# Fitting a minibinder to a Bro-N domain-containing protein

A surface that mixes acidic side chains, exposed backbone and nonpolar patches poses a chemical problem: a binder must cover it while compensating the polar groups that lose their water. An 84-residue minibinder faced such a site on a Bro-N domain-containing protein from Bacteroidales. All structures and binding effects described here were computed, and none was measured.

Target sequence: MEEGKVIIEAGDSGGVRISLKPAEDGSIWMSIAEIADIFFVGGASVERQVKKIFAEGDLQEYAVKKEKPIEYAPGKYGKLDYYNLNMIIMLAFRMNSPFCSMFREWICRRLTQKVSEQKIPIFLQIGKEQGVN

Starting binder: SPLDRRLLRFAKARVNKVYKYQFGQLGLRVKAVTARLVEKDEERNIRRFLLEYRLSDGVVTRVLATVVLDRRGIPNISFRIIKN

Co-folded model of the target and the binder:
Amino acid sequence: MEEGKVIIEAGDSGGVRISLKPAEDGSIWMSIAEIADIFFVGGASVERQVKKIFAEGDLQEYAVKKEKPIEYAPGKYGKLDYYNLNMIIMLAFRMNSPFCSMFREWICRRLTQKVSEQKIPIFLQIGKEQGVN
Amino acid sequence: SPLDRRLLRFAKARVNKVYKYQFGQLGLRVKAVTARLVEKDEERNIRRFLLEYRLSDGVVTRVLATVVLDRRGIPNISFRIIKN
């Protein structure tokens, strides 16, 4: 029931510690409110960018979005839209906040490191759909 | 203690930010929030707070928030809805 998450927490002086805590199946899925929280932006702003990303065709809904029943109290369910890591990364590149910038740098550093290690040939094309995760 | 009260306010502010928006997405309004310390581990510098959200449908949602202080006293928080 608990989904994997991106965690951004206070680290060294003036910095943050970014970590991925995937679920048992290796996946990460976060709601709009959770994404807004880690990036310190408004939920409405995240939602607007998600709509733009889909309208522009940068990501396909079936690939990055799922509706999930949430038990908010015993026997009481609602439904929320959840977004996977591909969408979370895309949102970080579309929004302006210090946390988005730090997450972007962290992602870029990890991918650059992977390429220089030559263990997995990963080729990114900016602005195109990619198989991440 | 004064530290515990500060961490309670910190946890409440952070949890409110997430769940008030999320309850709104579910079509629910928060009518009242209570928050209290339910566990403290001085050695590991951990505090756990129980927050209860009374919602517009008459239901109460319970959230357990865990705050961990590092050696500099900087709090990090995680929280989730619980069934108990």

Each mutant was compared with its parent, the best design up to that point. Changes always refer to the binder.

## The first helix and the loops

Per the model, binding after Y21M, Q25R and T61F moved sharply downward. Binder Y21 had rested against target I32, A33 and G43 and hydrogen-bonded to E47 and the G43 backbone, while binder T61 had bonded to the backbone of target Y72. The mutant could not be placed reliably on the target, and no single change could be blamed.

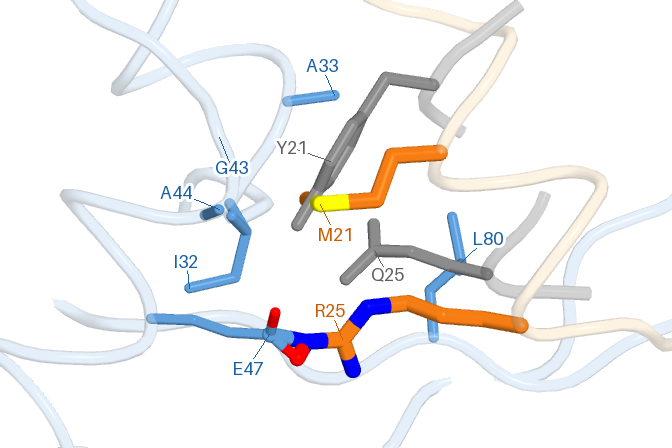
Y21M and Q25R are shown with target I32, A33, G43, E47 and L80, with old side chains gray, new ones orange and target residues blue. Dashes in these pictures mark polar contacts in a single prediction; only those that persist from model to model count as bonds in the text.

Predicted binding strength for the A13E, R72G and K83R mutant seemed level with the parent, which was retained. Binder position 13 made no lasting contact, and R83 preserved the salt bridge to target E71. Binder G72 gave up a hydrogen bond to the target G11 backbone.

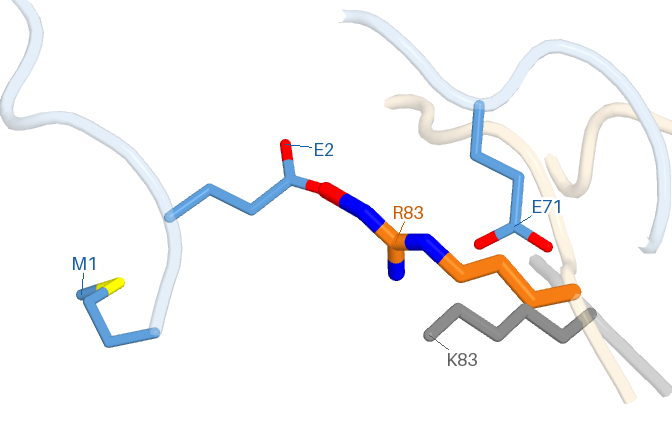
K83R is shown with target M1, E2 and E71.

The modelled affinity of Y21F came out ahead, and this mutant became the parent. The ring still lay against target I32, A33 and G43, although the hydrogen bonds to G43 and E47 were gone. Those bonds may not have repaid the cost of stripping water from the tyrosine hydroxyl.

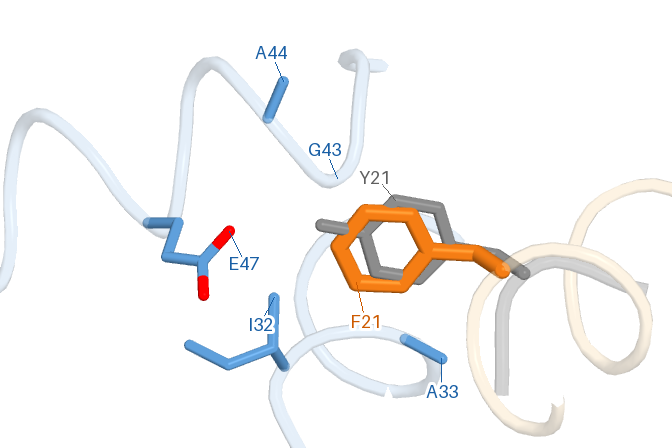
Y21F is shown with target I32, A33, G43, A44 and E47.

## Around the target's glycine-rich turn

Much tighter binding was computed for D70N, which was carried forward. The aspartate, on the binder's third strand, had only grazed target A10, whereas asparagine hydrogen-bonded to the backbone of A10 and G11. Binder R71 also gained a backbone hydrogen bond to target D12. The amide probably helped both by supplying a donor and by removing a negative charge near that acidic residue.

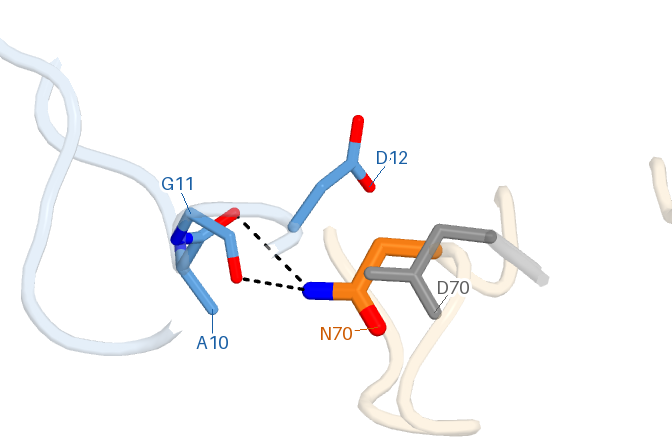
D70N is shown with target A10, G11 and D12.

Relative to this parent, the L28K, N70I and R72V mutant was predicted to bind worse. Isoleucine and valine, whose side chains cannot donate hydrogen bonds, lost the links to target A10 and G11, and binder R71 released target D12. Binder K28 also kept little of leucine's contact with target Y72. Any of these losses could have contributed.

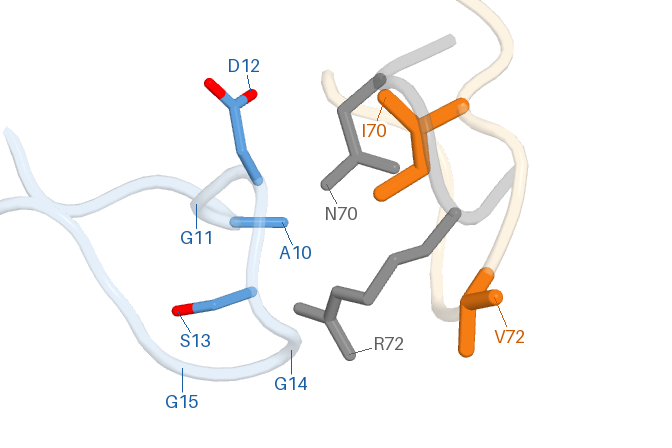
R72V and N70I are shown with target A10 through G15.

Modelled binding after R72G alone moved downward. The arginine had bonded to the target G11 backbone and lain along D12, S13 and G14. Without it, binder N70 and R71 also lost their hydrogen bonds. It probably supported that network, which would explain why glycine had been tolerated in the earlier mutant lacking N70.

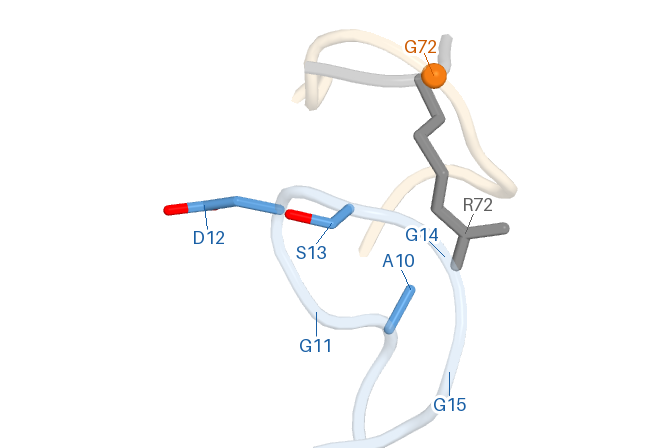
R72G is shown with target A10 through G15.

## The helix face and the neighboring strands

Predicted binding for F21Y, N76R and F79H together seemed far weaker than for the parent. Binder R76 formed salt bridges with target E9 and D12, but approached the positive target R17 and lost asparagine's bond to the A10 backbone. The backbone bonds made by binder N70 and R71 also disappeared, and position 21 regained its less favored hydroxyl.

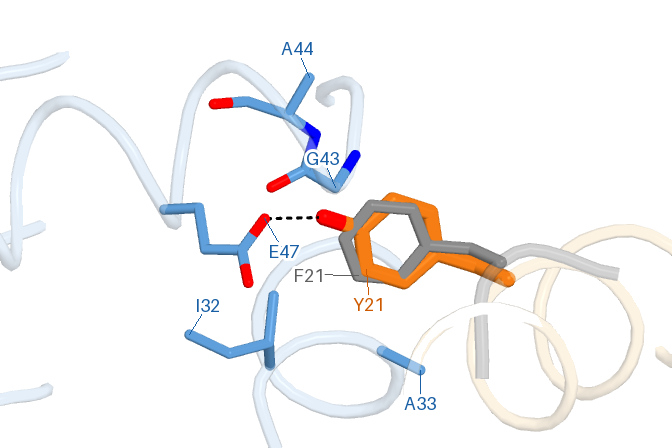
F21Y is shown with target I32, A33, G43, A44 and E47.

The computed affinity of T61A came out even, leaving the parent in place. Alanine lost the hydrogen bond to the target Y72 backbone, and binder K83 lost its salt bridge to target E71. New contact between binder L26 and target Y72 may have compensated.

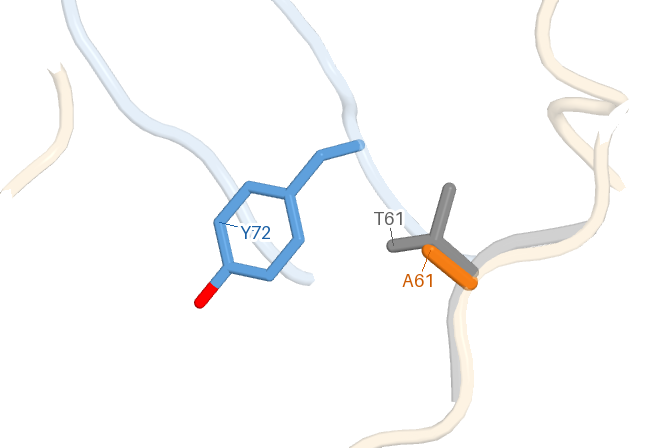
T61A is shown with target Y72.

Much weaker binding was computed for F21Y, Q25E and N76R. Binder E25 gained contact with target L80, but R76 again sat near target R17, and the backbone bonds made by binder residues 70, 71 and 76 again vanished. This repetition cast suspicion on N76R, although it was never separated from F21Y.

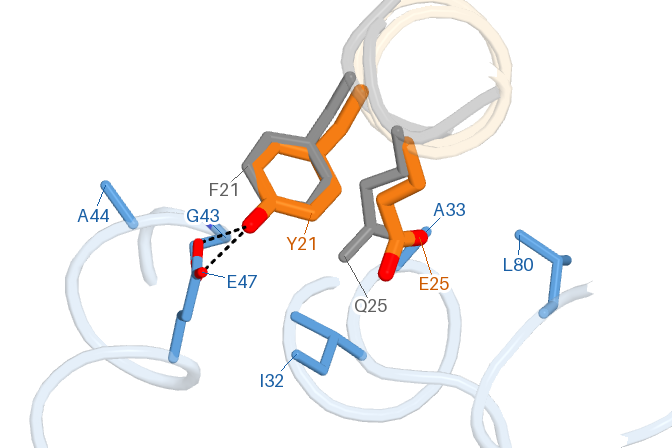
F21Y and Q25E are shown with target I32, A33, G43, E47 and L80.

The F10Q, T61A and F79H mutant was predicted to bind better and became the parent. Binder H79 hydrogen-bonded to target D37, which phenylalanine had scarcely reached. Binder position 10 made no lasting contact, and T61A alone had been neutral. Histidine was therefore a plausible source of the gain, but no mutant isolated it.

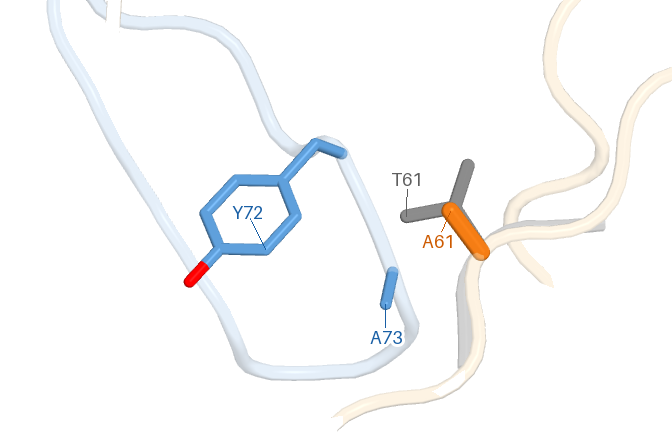
T61A is shown with target Y72 and A73.

In the model, binding after R14F, F21M and F23A fell steeply. Binder F14 could not maintain arginine's salt bridge to target D37, M21 exchanged contact with target I32 for A36, and A23 lost a marginal contact with target Y72. Binder Q22 also lost its bond to target S31. The separate costs remained unresolved.

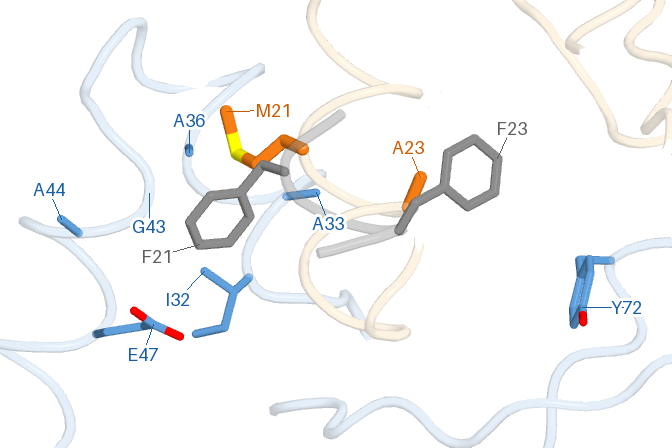
F21M and F23A are shown with target I32, A33, A36, G43 and Y72.

Predicted binding strength for V18F seemed level with the parent, so valine stayed. Valine had touched target D37, and the larger ring also reached A33 and E34. Covering more of this largely acidic patch with hydrocarbon apparently earned little.

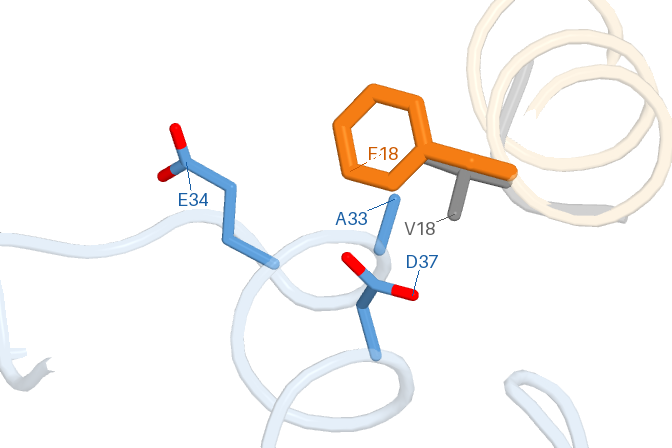
V18F is shown with target A33, E34 and D37.

The modelled affinity of Q22L came out even, and the change was not kept. Leucine surrendered the hydrogen bond to target S31, retained contact with A33 and L80, and reached target I70. Nonpolar contact may have offset the lost bond.

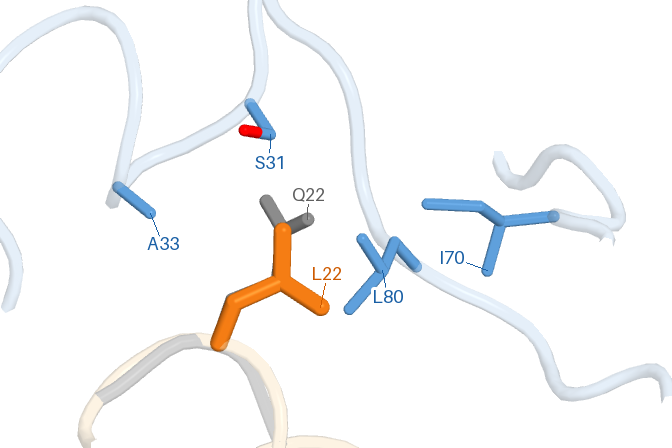
Q22L is shown with target S31, A33, I70 and L80.

## The target's tyrosine strand and its turn

Far weaker binding was computed for L55E. The leucine, on the binder's second strand, had leaned against target Y72, whereas glutamate found no stable partner. Binder D57 lost its hydrogen bond to that tyrosine, and binder V59 separated from target Y72 and K76. A carboxylate was probably costly in these nonpolar surroundings.

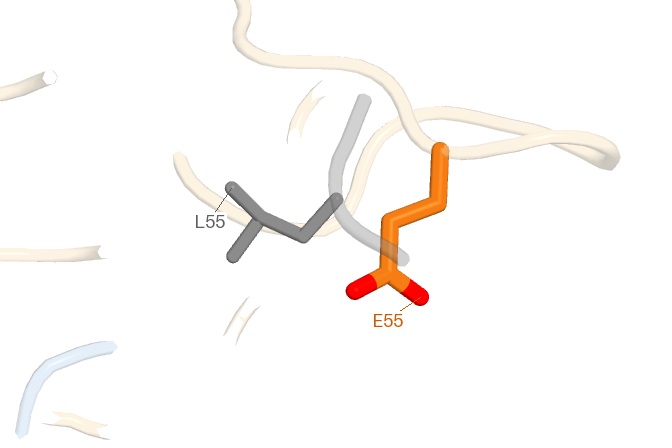
L55E is shown with the old binder laid onto the new pose and no target residue near enough to draw.

Relative to the parent, the R14F, L26F and K83W mutant was expected to bind far worse. Binder F26 added contact with target I70, and W83 with target P74. However, the salt bridge from binder position 14 to target D37 disappeared, as did hydrogen bonds to target S31 and A10. Both mutants containing R14F shared these losses, which implicated that change without isolating it.

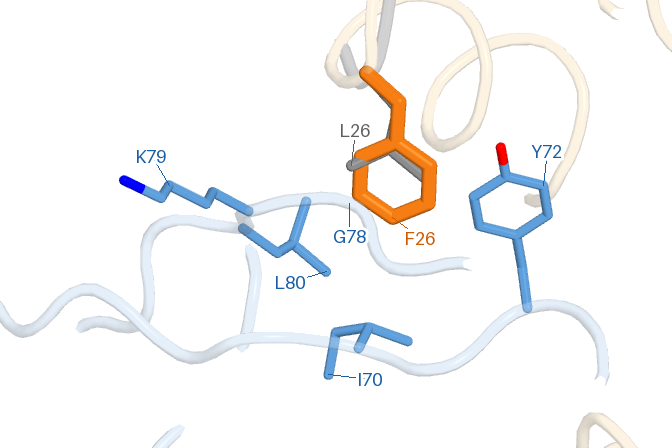
L26F is shown with target I70, Y72, G78, K79 and L80.

Per the model, binding after L55M moved neither up nor down, and leucine stayed. Binder residues 55, 57 and 59 all lost contact with target Y72, just as with glutamate. Those losses alone therefore could not explain L55E, leaving its charge as the likelier cause.

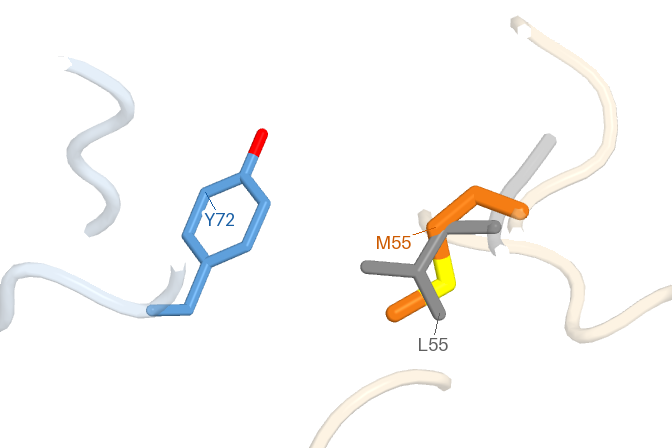
L55M is shown with target Y72.

Predicted binding strength for R72N seemed level with the parent, which was retained. Arginine had bonded to the backbone of target G11 and D12. Asparagine kept the D12 bond, although binder N70 lost its link to target A10. A smaller polar side chain apparently sufficed where glycine had not.

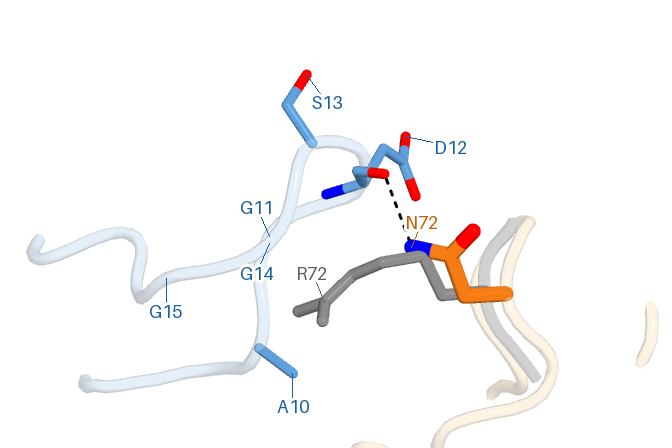
R72N is shown with target A10 through G15.

## The whole interface

The best design carried F10Q, Y21F, T61A, D70N and F79H. It was predicted to bind far better than the start, with a confidently modelled interface.

Final binder: SPLDRRLLRQAKARVNKVYKFQFGQLGLRVKAVTARLVEKDEERNIRRFLLEYRLSDGVVARVLATVVLNRRGIPNISHRIIKN

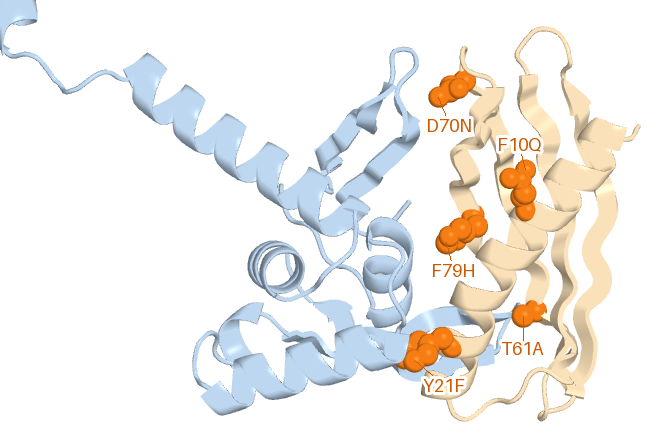
The final complex is shown with the target pale blue, the binder pale orange and side chains that differ from the start as orange spheres.

The predictions favored hydrogen-bond donors facing the target backbone from A10 to D12: asparagine at binder positions 70 and 76, and arginine or asparagine at 72. They favored phenylalanine at binder position 21, against target I32, A33 and G43, and leucine or methionine at binder position 55, near target Y72. Binder R14 and H79 appeared to suit target D37, although their support, like that for binder N76, came only from combined changes.

The predictions argued against acidic side chains at binder positions 55 and 70, tyrosine at 21, and glycine at 72 once N70 was present. Less certainly, they disfavored arginine at 76 and phenylalanine at 14. Extra nonpolar contact at binder positions 18 and 22 brought no predicted gain.